# Substitutions in a minibinder against the growth inhibitor PemK

The target was the growth inhibitor PemK from Micromonosporaceae.

Target sequence: MRRGEVWTASRFGHDRKVVIVGHDAITRQRKAVLVVPISEVMPPGLVEPTVSDSEGTVLGVAQVPRVGEISKEGLKAHAGMLASTSVEKINMALRSTLDL

Starting binder sequence: MSKEEIVRMLLERAAVAFKKDLKEAMFLVEQIEIIIFFATAEEMITLLKIFISGLKKIRGEVKSKEAKKIISDSIKEAKKMLKEAIEEYKRNN

All structures and binding changes were computed, not measured, and reflect how a prediction model rated each variant's interface.

Trial 1. M81E, in the binder's fourth helix, scored far below the starting design. The methionine had rested against target H14, whereas the glutamate variant could not be placed reliably on the target. A charged carboxylate was probably a poor replacement for a flexible, nonpolar side chain covering the histidine ring.

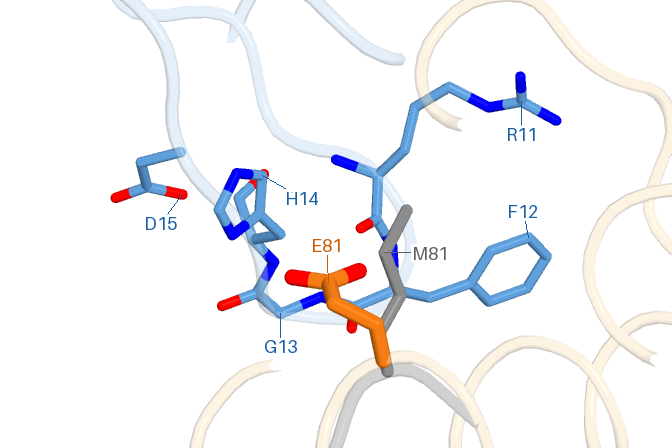
M81E laid onto the earlier design's pose, with the old side chain in gray, the new one in orange and target residues R11 to D15 in blue. Here and below, any dashes link polar atoms that lie close in one sampled model; the discussion ignores those that don't recur across predictions.

Trial 2. G54A, in the third helix, scored level with the starting design and was not kept. Neither residue made a consistent contact with the target. Alanine generally suits a helix better than glycine, but any such benefit did not show in the predicted binding.

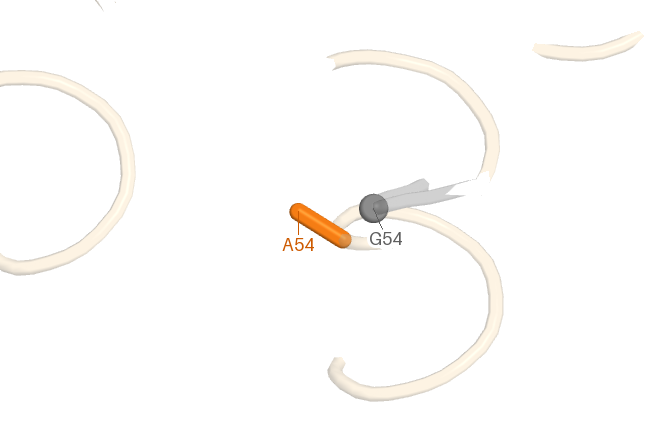
G54A, with no target residue near enough to be drawn.

Trial 3. With A41Y, also in the third helix, the binder was far less likely to bind, by the model. The alanine's methyl group had sat against target F12, and the tyrosine variant had no dependable binding position. The likely cause was a lack of room for a large ring beside that phenylalanine.

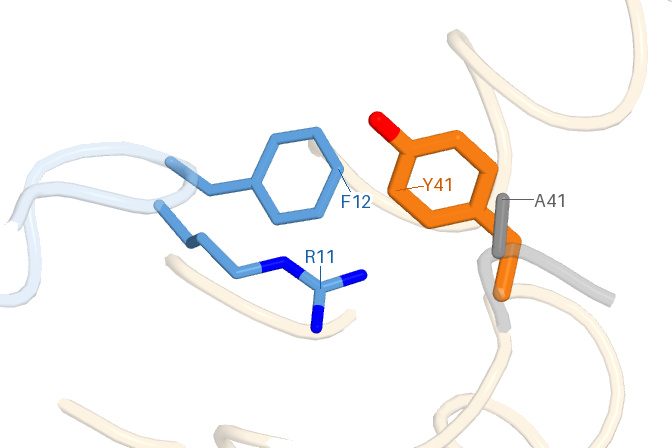
A41Y beside target R11 and F12.

Trial 4. E30Y, in the second helix, fell far below the starting design. The glutamate had formed a salt bridge with target R16, hydrogen-bonded to target S39 and lain against S39 and V41. With tyrosine, the model found no convincing complex, plausibly because the substitution removed the arginine's charge partner and added bulk at a polar site.

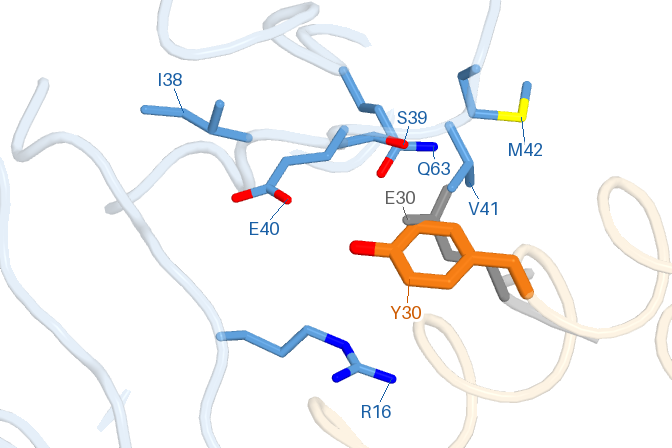
E30Y among target residues including R16, S39 and V41.

Trial 5. E30D scored far above the starting design and became the best design so far. Aspartate kept the salt bridge to target R16, the hydrogen bond to S39 and the contact with V41, using a side chain one carbon shorter. Elsewhere, binder F27 gained contact with target V41 and P43, and binder I35 with target R66. The binder also gave up Q31's hydrogen bond to target R66, E33's salt bridge to target R16 and F38's contact with target E69. The shorter acid may have let the helix settle into a better fit while preserving its charge pairing.

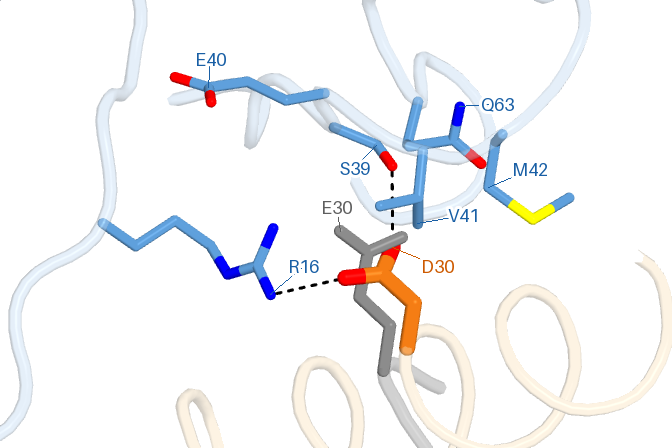
E30D with target R16, S39, V41 and their neighbors.

Trial 6. I34Y, in the second helix, made binding far less likely than for the best design so far, by the model. Isoleucine had nestled among target R16, P37 and R66, where it could meet the proline ring and the nonpolar stems of the arginines. The variant gave no reliable arrangement to inspect, but tyrosine was probably too large for this space.

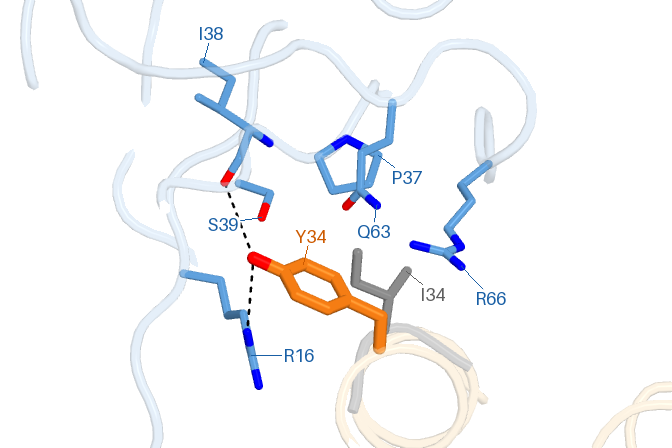
I34Y among target residues including R16, P37 and R66.

Trial 7. M44A, in the third helix, scored far above the best design so far and was carried forward with E30D. Alanine still touched target F12, as methionine had. In the binder's fourth helix, M81 now reached F12 too, E77 gained a hydrogen bond to target H14, and K80 replaced E84 in bonding to the backbone of target G13. Trimming the long side chain may have made room for this target loop to sit more snugly against the helices.

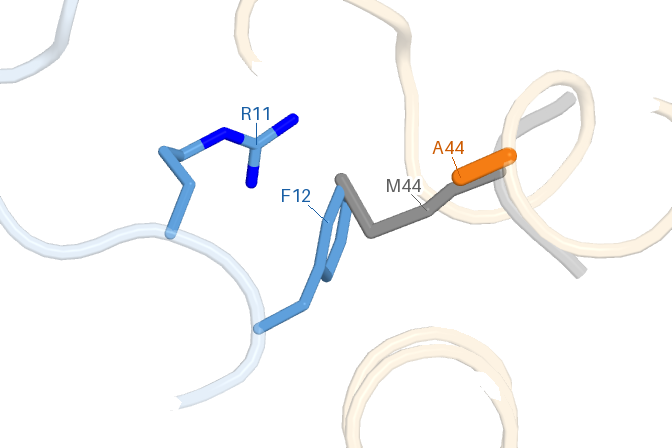
M44A next to target R11 and F12.

Trial 8. A41G+M81R+E84Q came out far below the best design so far. Glycine lost the alanine's faint contact with target R11 and F12. Binder R81 still lay against target F12 and H14 and added a hydrogen bond to H14, while binder Q84 stayed on F12 and bonded to the target G13 backbone. However, binder E77 let go of target H14, and binder K80 lost its bond to G13. The new polar contacts may have displaced better ones, although no single substitution could be blamed.

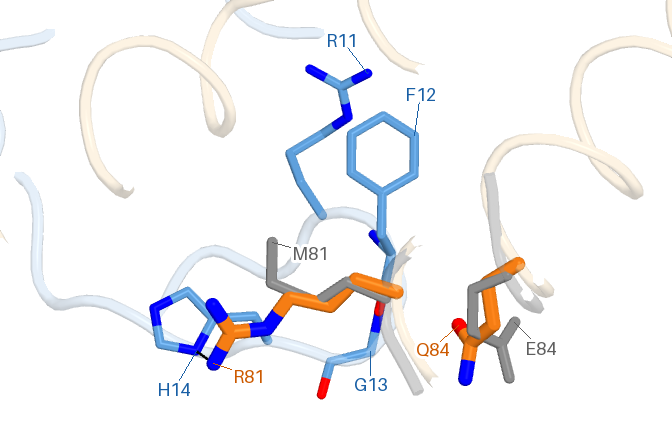
M81R and E84Q along target R11, F12, G13 and H14.

Trial 9. D30N left the binder far less likely to bind, by the model. Asparagine still touched target V41, but it offered target R16 a hydrogen bond in place of a salt bridge and no longer bonded to target S39. Binder I35, E77 and K80 also lost contacts. Since asparagine is nearly the same size as aspartate, the comparison suggested that the negative charge mattered as well as the short reach.

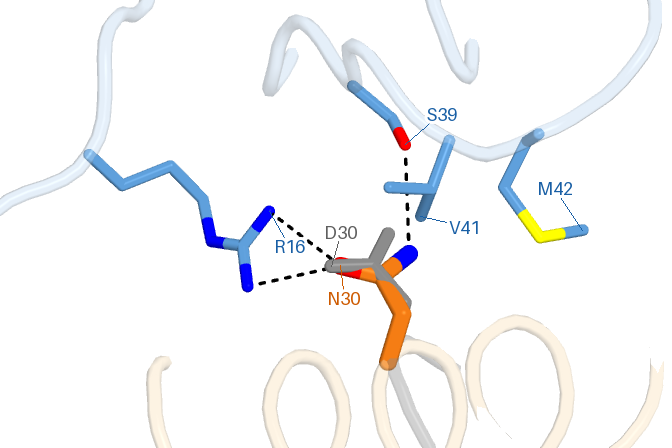
D30N with target R16, S39, V41 and M42.

Trial 10. A44V+M81V+E88R scored far below the best design so far. Binder V44 remained against target F12, but V81 lost the methionine's contact with that ring and touched only target H14. At binder position 88, in the fourth helix, reversing the charge removed a salt bridge with target R11 and left the new arginine against F12. Crowding, reduced nonpolar coverage and the lost charge pair were all plausible causes, which this combination could not separate.

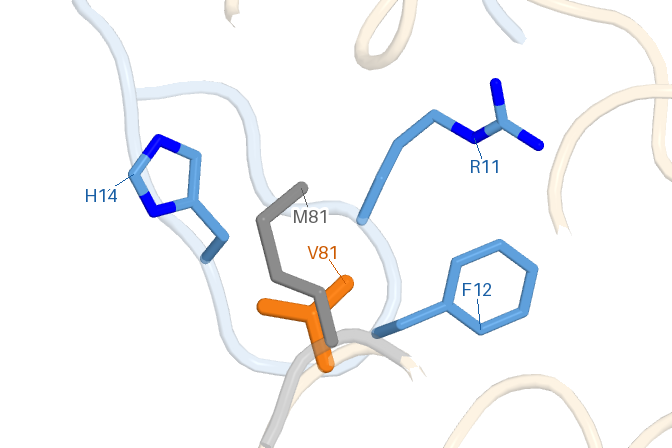
M81V near target R11, F12 and H14.

Trial 11. I6E+E33F+E84N was more likely to bind, by the model, and all three substitutions joined E30D and M44A in the best design so far. Binder position 6, in the first helix, went from having no consistent contact to forming a salt bridge with target R66. Binder F33 rested on target H14, where glutamate had only grazed H14 and R16. Binder N84 kept its predecessor's contact with target F12 and added a hydrogen bond to that residue's backbone. Each new interaction made chemical sense, but the gain belonged to the set.

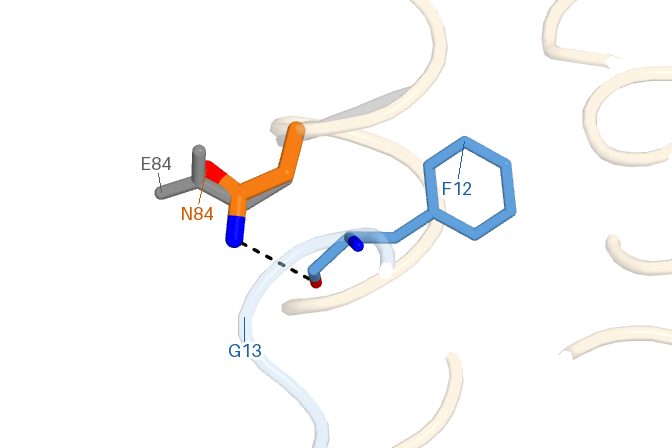
E84N beside target F12 and G13.

Trial 12. M26I, in the second helix, scored about the same as the new best design so far and was not kept. Isoleucine made fuller contact with target V41, which methionine had only brushed. Extra nonpolar contact at this spot apparently added little.

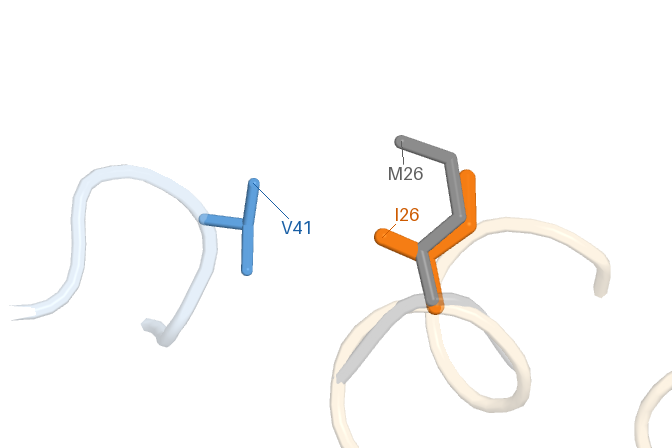
M26I next to target V41.

Trial 13. M26E+F27A+D73E was about as likely to bind as the best design so far, by the model, and was not carried forward. Binder E26 only skimmed target V41, like the methionine before it, and neither acid at binder position 73, in the fourth helix, engaged the target consistently. Binder F27 had covered target V41, M42 and P43, while alanine reached only M42. Unless the substitutions offset one another, broad coverage of this target loop was dispensable.

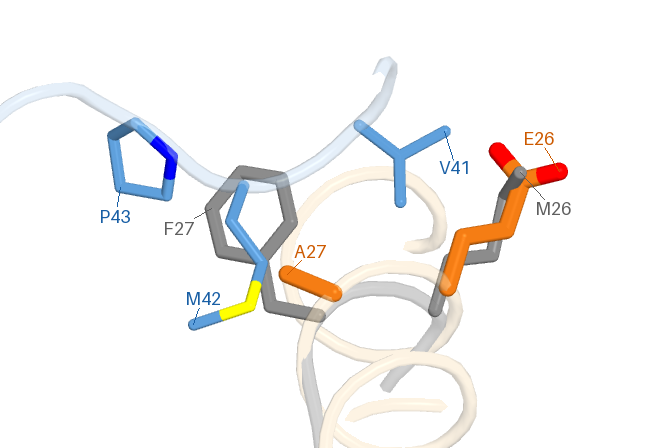
F27A and M26E alongside target V41, M42 and P43.

Trial 14. With I36M+A39D+A85F, the binder dropped far below the best design so far. In its second helix, M36 made only glancing contact with target F12, against which isoleucine had sat. In the following loop, D39 preserved the backbone hydrogen bond to target R11, and in the fourth helix F85 touched F12 as alanine had. Binder E88 lost its salt bridge to R11. A bulky ring may have disturbed the fit around F12, but these modest contact changes did not fully explain so large a fall or single out a substitution.

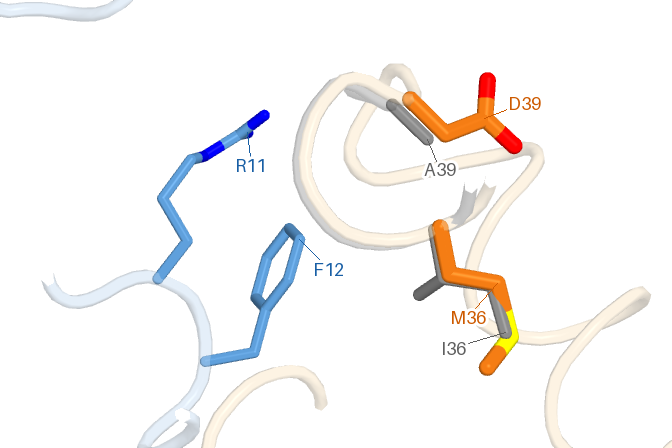
A39D and I36M near target R11 and F12.

Trial 15. F27I, in the second helix, made no clear difference to predicted binding, so phenylalanine stayed. Isoleucine held on to target M42 and P43 but lost V41. Together with the alanine variant in trial 13, this suggested that the position did not need an aromatic ring.

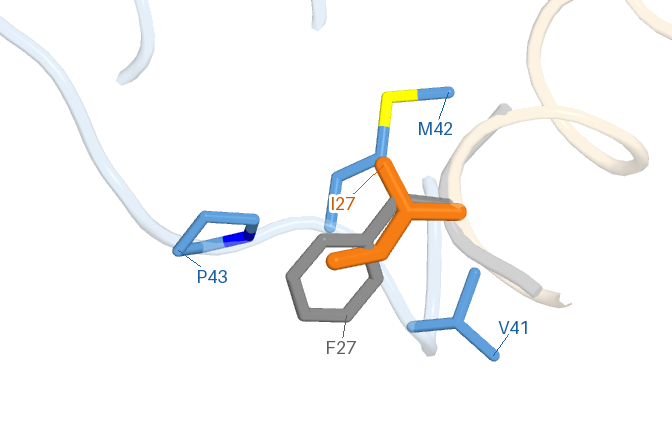
F27I with target V41, M42 and P43.

Trial 16. F38M, in the second helix, scored on a par with the best design so far and was not kept. Methionine retained the ring's contacts with target P37, G68 and I70, though not V35. Binder I34 gained contact with target Q63, while binder F33 left target H14 and binder E88 lost its salt bridge to target R11. A flexible nonpolar chain seemed an adequate stand-in on this largely hydrophobic patch.

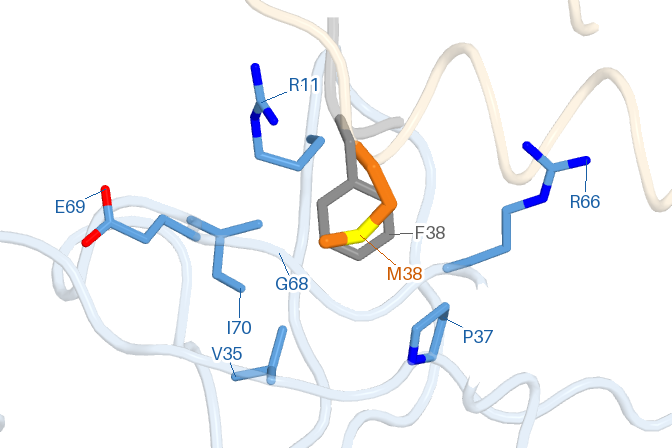
F38M among target residues including V35, P37, G68 and I70.

Trial 17. I34V left the likelihood of binding about unchanged, by the model, and isoleucine was retained. Valine met the same target residues, R16, P37 and R66, while binder Q31 traded contact with target M42 for a hydrogen bond to target Q63. Set beside the tyrosine in trial 6, this suggested that the site suited compact, branched side chains.

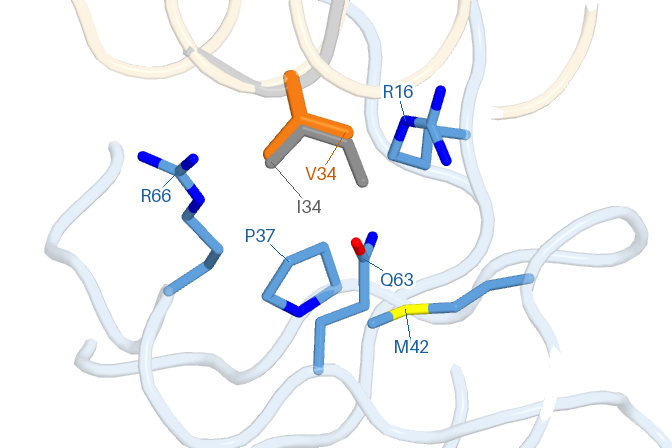
I34V with target R16, P37, M42, Q63 and R66.

The best design overall came from trial 11. It carried I6E+E30D+E33F+M44A+E84N and scored far above the starting design.

Final binder sequence: MSKEEEVRMLLERAAVAFKKDLKEAMFLVDQIFIIIFFATAEEAITLLKIFISGLKKIRGEVKSKEAKKIISDSIKEAKKMLKNAIEEYKRNN

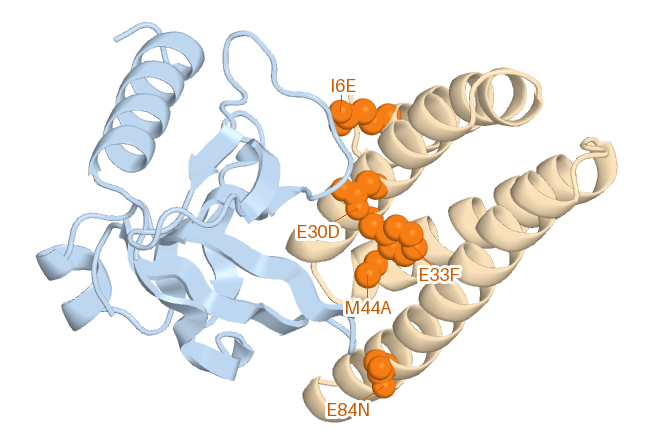
The final complex, with the target in pale blue, the binder in pale orange and side chains that differ from the start as orange spheres.

Against PemK, the predictions favored a second helix carrying a short acid at binder position 30, paired with target R16 and S39. Aspartate ranked far above glutamate, asparagine and tyrosine there. Binder position 34 suited isoleucine or valine, and position 38 a sizeable nonpolar residue, either phenylalanine or methionine. Binder F37 lay across target A9, S10, R11, H14 and R16 in both the starting and final designs, but was never varied. Binder positions 26 and 27 tolerated the replacements tried.

Around target F12 and H14, the predictions favored small side chains at binder positions 41 and 44, alanine in both cases, with a long nonpolar methionine at 81. As a group, they also favored an acid at binder position 6 facing target R66, an aromatic ring at 33 against target H14, and asparagine at 84 bonding to the target F12 backbone. By the model, the changes to avoid were removing the binder's charge at 30, placing a ring as large as tyrosine at 34 or 41, and introducing charge at 81, although arginine there was tested only in combination.